A loop arginine flanked by helices and an open strand edge marks the binding site on a MaoC-like domain-containing protein from Rhodococcus, the target of a 65-residue minibinder. All structures and effects described here are model predictions, and none has been checked by experiment.

Target sequence: MTVRPRIPWDEVVVGNKLEPFTFDVTYSTLAKDVVGTRDLYRIHHDPPFAQENGAPNIFLNTMWYQGLIGRVVTEWGGYESFLRKMSIKINSHGCPGDTLRVGATVVGRERVEDRLLVALDLTIDNGRRADAVVSSVKVELV

Starting binder: DDDDEEVTVDFYAKFIDEDGDLYYLATSTDEDGNTTDIIIRVSEDFPWARSYDEDDDSEFFFLVN

Predicted starting complex, target first:
Amino acid sequence: MTVRPRIPWDEVVVGNKLEPFTFDVTYSTLAKDVVGTRDLYRIHHDPPFAQENGAPNIFLNTMWYQGLIGRVVTEWGGYESFLRKMSIKINSHGCPGDTLRVGATVVGRERVEDRLLVALDLTIDNGRRADAVVSSVKVELV
Amino acid sequence: DDDDEEVTVDFYAKFIDEDGDLYYLATSTDEDGNTTDIIIRVSEDFPWARSYDEDDDSEFFFLVN
Repeated sequence: MTVRPRIPWDEVVVGNKLEPFTFDVTYSTLAKDVVGTRDLYRIHHDPPFAQENGAPNIFLNTMWYQGLIGRVVTEWGGYESFLRKMSIKINSHGCPGDTLRVGATVVGRERVEDRLLVALDLTIDNGRRADAVVSSVKVELV
Repeated sequence: DDDDEEVTVDFYAKFIDEDGDLYYLATSTDEDGNTTDIIIRVSEDFPWARSYDEDDDSEFFFLVN
């Protein structure tokens, strides 16, 4: 089991970028997504239905991205960090065959009494659109 | 398109299960102001979020009270 070291507060600098993360989306990804999120809407698991409804293929739902983005920030901040707020907007679907590239930048660093707060802006490039998913996350470090 | 709607998540509880997997309880709010209680798994293996359902997720109920 890999233990992820937490990032020290003193090493957090506005403008710093987290390590890039990539994820290859497959049909297996979509099947696991449906099981994990319990989102049974056919557009996420039935390719003819998705295509009849204007999508290029089945695609990842918002709840998958909520989990993924939460993981990315938690791997950076450590398991002792505390996610506080996240926004997500999907501008372009992530489909089987896509390679997702996740980038994150520290955009805020604030000490409020005993709370050590960091704001991150994230983008996911899906190979067709650089801002396929945009997210803002607020996380509390220890 | 419903899928390009902005969603906001407010996290309020965090726990680690017996297998070492990290979870959050949160509230998801859509652009119309509709809220849904969710559980978010942020573990390395396969992260996800799902709607909270007391019948299916009762073991988490006591950790937030």

Initially, binder D56 and D57 form salt bridges with that arginine, R38, while the binder's first strand pairs with the target's edge strand at R84, M86 and I88. Each candidate is made from the best design so far, the incumbent, and compared with it.

The first candidate combines the loop changes S43P and E44R. Binder S43 grazes target R71 and Y79, and E44 forms a salt bridge with target R4 while lying near the like-charged E75. Assuming the binder acquires both, the complex is predicted to be far less stable. The new arginine makes a backbone hydrogen bond to target R71, but the salt bridge is gone and binder F46 and P47 lose packing, suggesting a distorted loop.

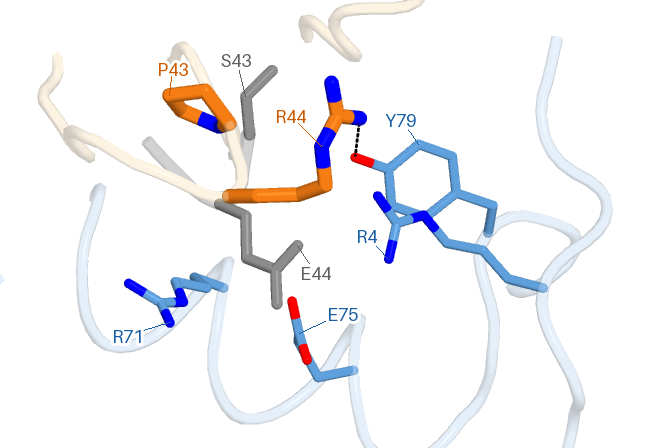
S43P and E44R near target R4, R71, E75 and Y79, with old side chains gray, new ones orange and target residues blue. In every panel, a dashed line is a polar contact in that particular model; the discussion ignores those that don't recur across predictions.

The next candidate takes E44R alone, again replacing the partner of target R4. Here the change keeps predicted binding steady. The backbone bond to target R71 recurs, and binder V42 gains contact with target T74. The earlier loss therefore probably involves the rigid proline, alone or together with the arginine.

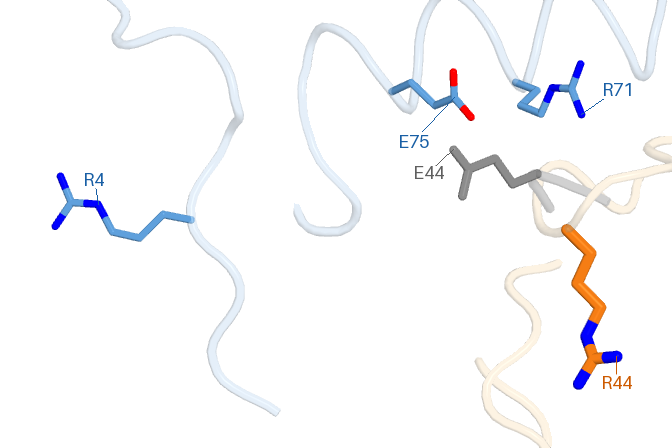
E44R near target R4, R71 and E75.

D3L replaces an aspartate in the binder's N-terminal loop that rests against target H93. Computed against the incumbent, the outcome is positive for binding. Leucine contacts target I90 and S92 as well as H93, and binder D1 gains a hydrogen bond to the backbone of target T62. A nonpolar side chain plausibly suits the surface beside I90 better than a carboxylate, which is costly to strip of water. D3L is carried forward.

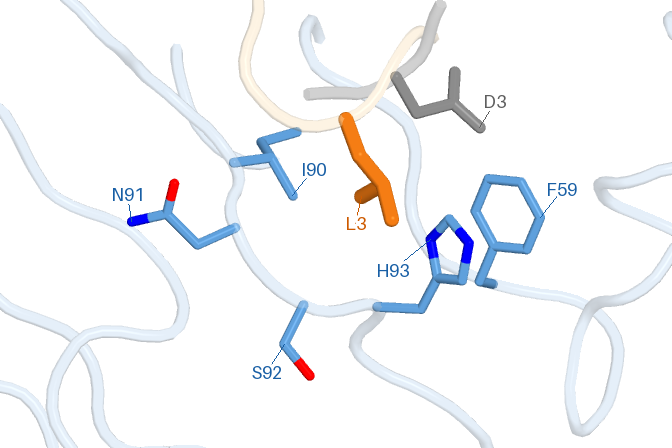
D3L beside target F59, I90, N91, S92 and H93.

V64A shortens a residue in the binder's helix that has no persistent target contact. Carrying it, the modelled complex appears as stable as the incumbent. Alanine is equally detached, which probably explains the indifference.

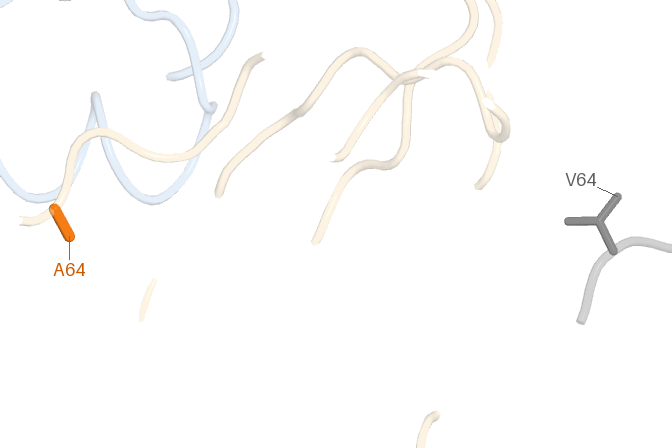
V64A, with the old binder laid onto the new pose and no target residue close enough to draw.

L22V alters a residue on the binder's second strand that lies against target Y79. Relative to the incumbent, it does not alter the predicted association. Valine still reaches Y79, so a smaller hydrophobic group seems sufficient. The backbone bond between binder A49 and target M63 disappears without evident cost.

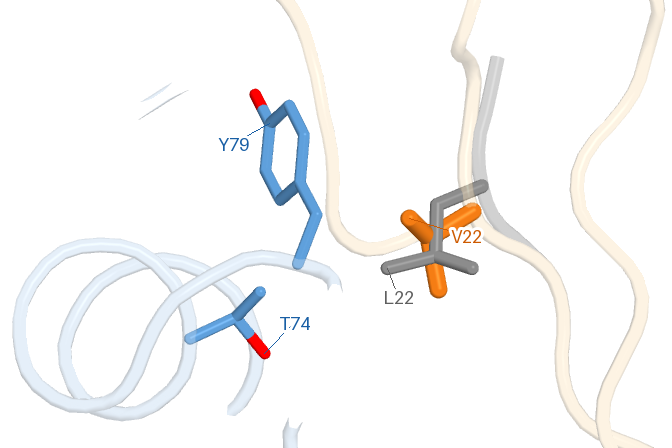
L22V near target T74 and Y79.

D1S replaces the terminal aspartate, which hydrogen-bonds to target H44 and the T62 backbone and touches N61, but lies near the negative D39. With serine there, the complex is expected to be about as stable as before. The residue keeps no lasting contact, so lost bonds may offset relieved repulsion, or the terminus may contribute little.

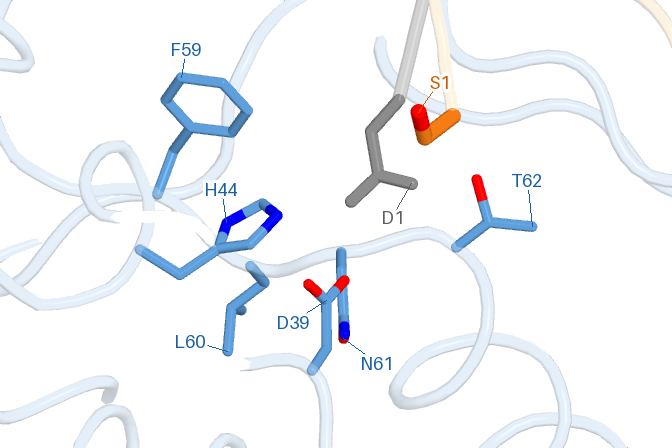
D1S near target D39, H44, N61 and T62.

D56Q removes the charge from a binder helix residue that, in the incumbent, leans on target R38. Here computed binding holds steady. Glutamine keeps the contact and adds a hydrogen bond to R38, suggesting that a neutral polar partner is adequate.

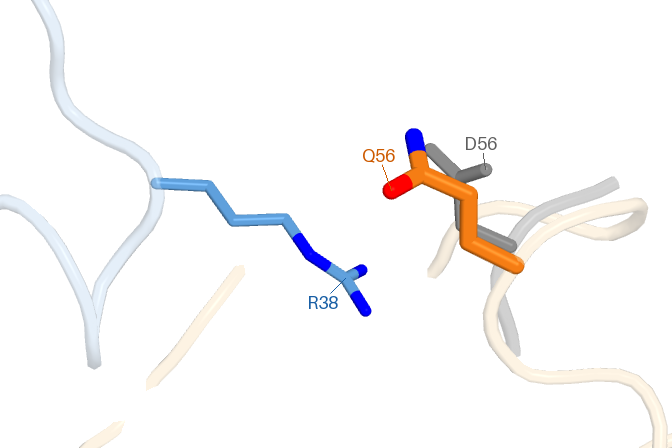
D56Q beside target R38.

The next candidate joins L3K with R50F. Binder L3 covers target I90, S92 and H93, while R50, on the fourth strand, hydrogen-bonds to the backbone of target G36 and contacts T37 and the like-charged R38. The computed outcome is negative for binding. Lysine touches N91 and H93 but leaves I90, and phenylalanine retains only T37. Lost nonpolar packing or the lost hydrogen bond could be responsible, and neither change is isolated.

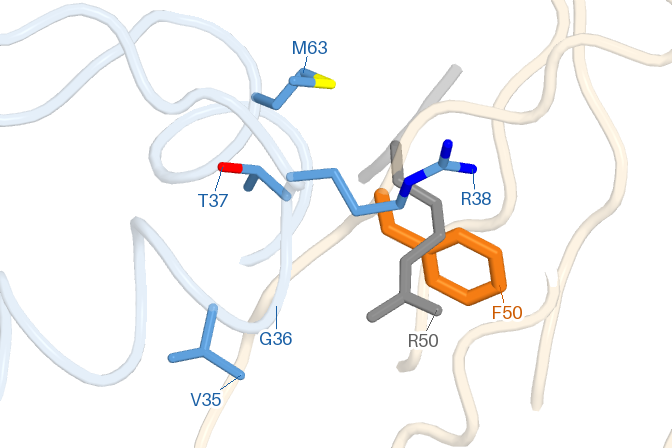
R50F near target G36, T37 and R38.

V9L enlarges a first-strand residue that touches target Q66 and pairs with the backbone of M86. Carrying it, the complex is predicted to match the incumbent in stability. Leucine preserves both interactions and also packs against M86, but binder A49 loses Q66, so the extra bulk may simply redistribute contact.

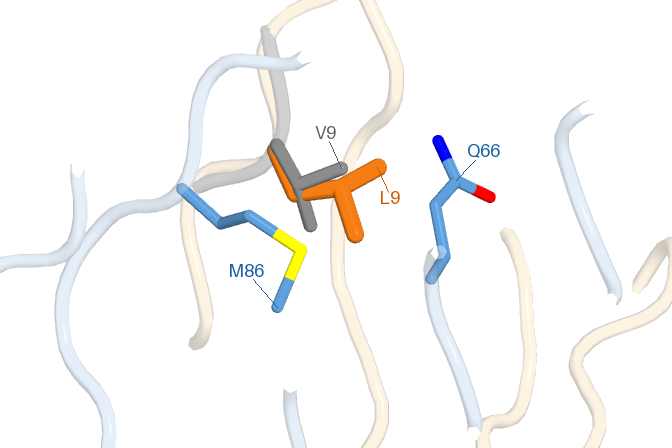
V9L beside target Q66 and M86.

F11P and I16T both fall on the first strand. Binder F11 lies along target L83 through M86 and pairs with the R84 backbone, whereas I16 only brushes target Y79. Together they leave the modelled association unaltered. Proline, which lacks an amide hydrogen, loses the backbone bond and touches only L83 and R84, and threonine has no stable contact. Binder V9 shifts from target Q66 to M86, but the contacts do not readily explain this tolerance.

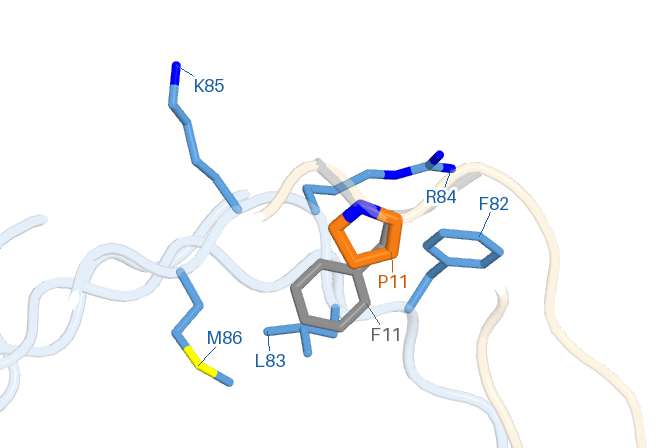
F11P along target F82 through M86.

E44M returns to the binder loop, where glutamate now makes a backbone hydrogen bond to target R71 and remains near E75. Assuming the binder acquires methionine, predicted stability stays about the same. The bond persists, and the equivalence of acidic, basic and nonpolar residues suggests that the main chain matters more than the side chain here.

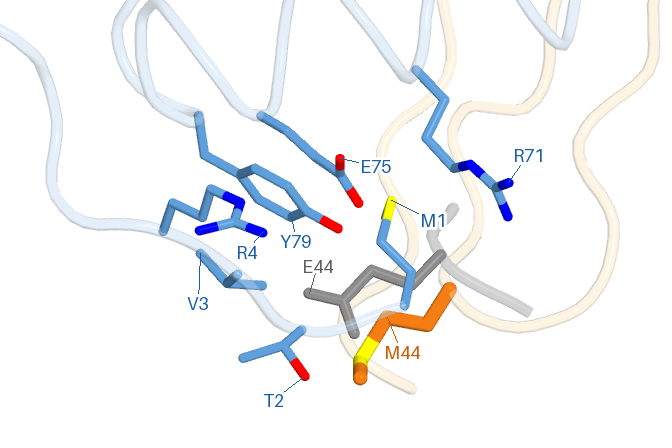
E44M near target R4, R71 and E75.

K14S is paired with A49L. Binder K14 hydrogen-bonds to the backbones of target Y79, E80 and S81 and rests on F82, while A49 touches target M63 and Q66 and shares a backbone bond with M63. Here the pair lowers predicted binding. Serine, apparently too short for the lysine's bonds, only skims F82, and leucine keeps the packing but loses the backbone bond. Either change could contribute.

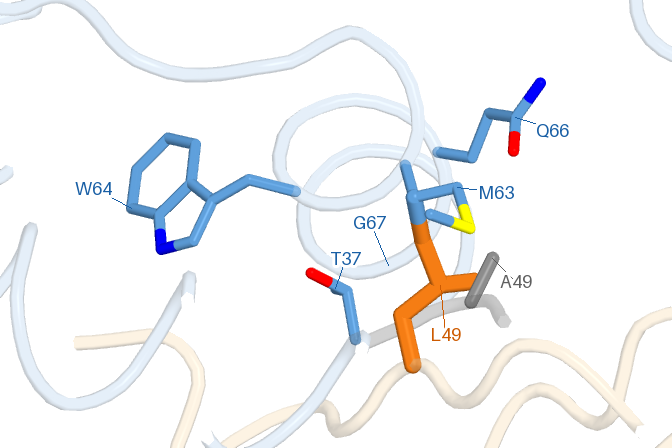
A49L near target T37, M63, W64, Q66 and G67.

Another candidate couples G20N with A49L. Binder G20, on the second strand, is in marginal contact with target M1 and Y79, and A49 sits against M63 and Q66. Against the incumbent, the computed outcome is unfavorable for binding. Asparagine grazes only Y79, and leucine loses the backbone bond and close packing. Both A49L candidates thus decline, hinting that leucine crowds the target helix, although it is never tested alone.

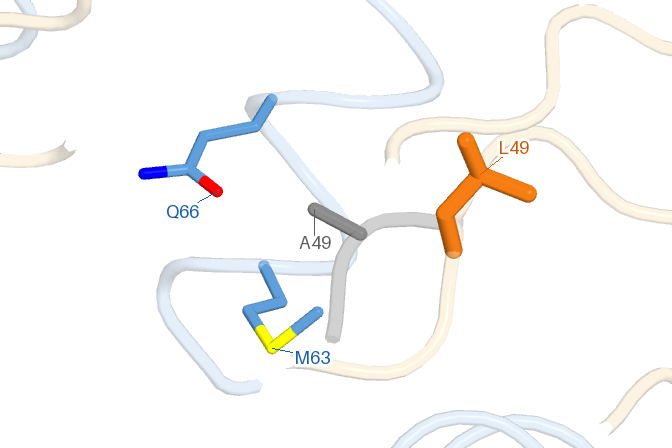
A49L beside target M63 and Q66.

D4K and F11Y replace a binder loop aspartate paired with the backbone of target I90 and the phenylalanine lying along target L83 through M86. Carrying both, the modelled complex appears less stable than the incumbent. Tyrosine reproduces the phenylalanine's contacts, whereas lysine loses the I90 bond and binder D1 moves toward target S92 and H93. This suggests a displaced N-terminus, though a cost from the added hydroxyl cannot be excluded.

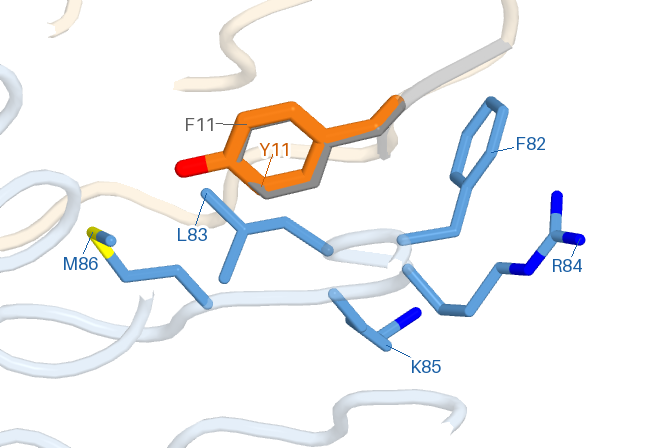
F11Y along target F82 through M86.

Y24A truncates a second-strand tyrosine that packs against target F82 and L83 and hydrogen-bonds to the S81 and L83 backbones. Relative to the incumbent, it greatly weakens the predicted association. Alanine retains no consistent target contact. This single change implies that the tyrosine is an anchor, its ring covering nonpolar surface while its hydroxyl satisfies exposed backbone groups.

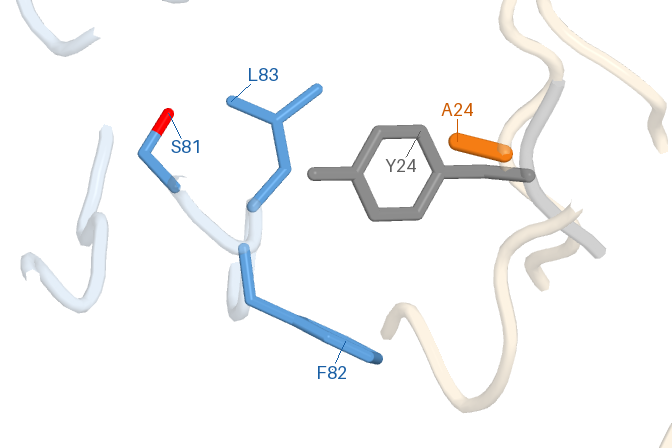
Y24A near target S81, F82 and L83.

D56E lengthens the binder aspartate resting against target R38. With this change, the complex is expected to be as stable as before. Glutamate forms a salt bridge with R38 yet fares like aspartate and glutamine, perhaps because water competes for the charges.

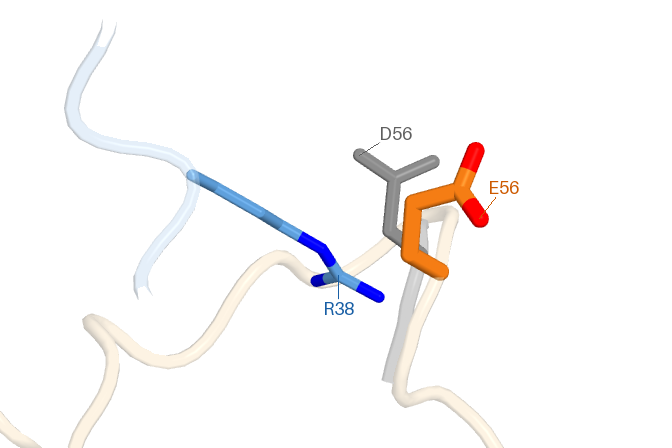
D56E beside target R38.

W48Y and S51E alter the fourth strand, where binder W48 lies over target G36 and S51 lightly touches target M63. Here the pair raises predicted binding. Tyrosine and glutamate keep those same contacts, while binder D53 gains a salt bridge with target R38. A better seating of the adjoining loop is plausible, but neither change can be credited separately. Both are carried forward.

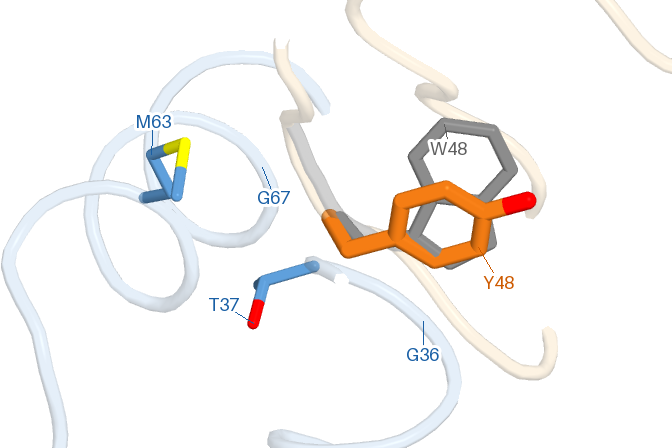
W48Y near target G36, T37, M63 and G67.

L3F and R50Y replace the binder leucine on target I90, S92 and H93 and the arginine against target T37 and R38. Computed against the new incumbent, the outcome is negative for binding. Phenylalanine adds contact with target F59 and a backbone bond to N91, tyrosine keeps T37 and R38, and binder D1 leaves target N61 and T62 for other partners. These contacts do not explain the decline, although both candidates with an aromatic residue at position 50 fare worse.

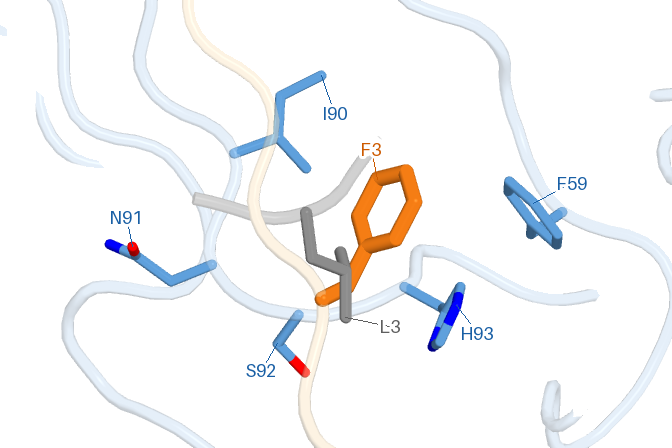
L3F beside target F59, I90, N91, S92 and H93.

The best design overall carries D3L, W48Y and S51E. It is predicted to bind better than the starting binder, with a confidently modelled interface.

Final binder: DDLDEEVTVDFYAKFIDEDGDLYYLATSTDEDGNTTDIIIRVSEDFPYAREYDEDDDSEFFFLVN

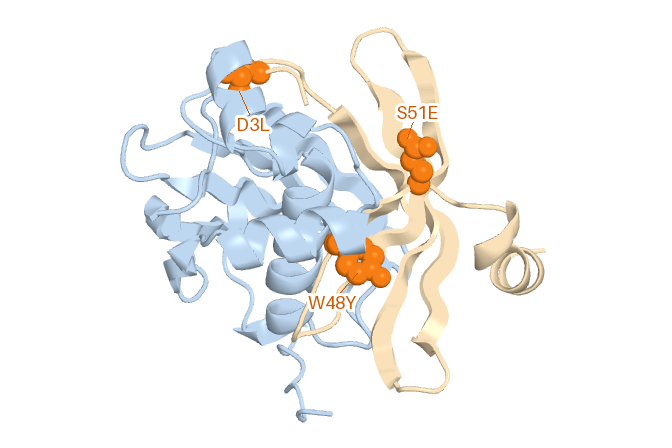
The final complex, with the target pale blue, the binder pale orange and side chains that differ from the start as orange spheres.

The predictions favor a binder that pairs with the target's edge strand from R84 to I90 and anchors beside it with tyrosine at position 24, against target S81 through L83. They favor leucine over aspartate at binder position 3, next to target I90 and H93, and tyrosine at 48 together with glutamate at 51, with acidic residues nearby facing target R38. On the less direct evidence of paired changes, they also favor keeping binder D4, the long hydrogen-bond donor K14, the small A49 and the polar R50.

Binder positions 1, 9, 22, 44, 56 and 64 tolerate the replacements tried, and extra contacts alone do not ensure a predicted gain. The models argue most strongly against truncating binder Y24 and against proline at 43, at least alongside arginine at 44, and more tentatively against leucine at 49 or an aromatic residue at 50.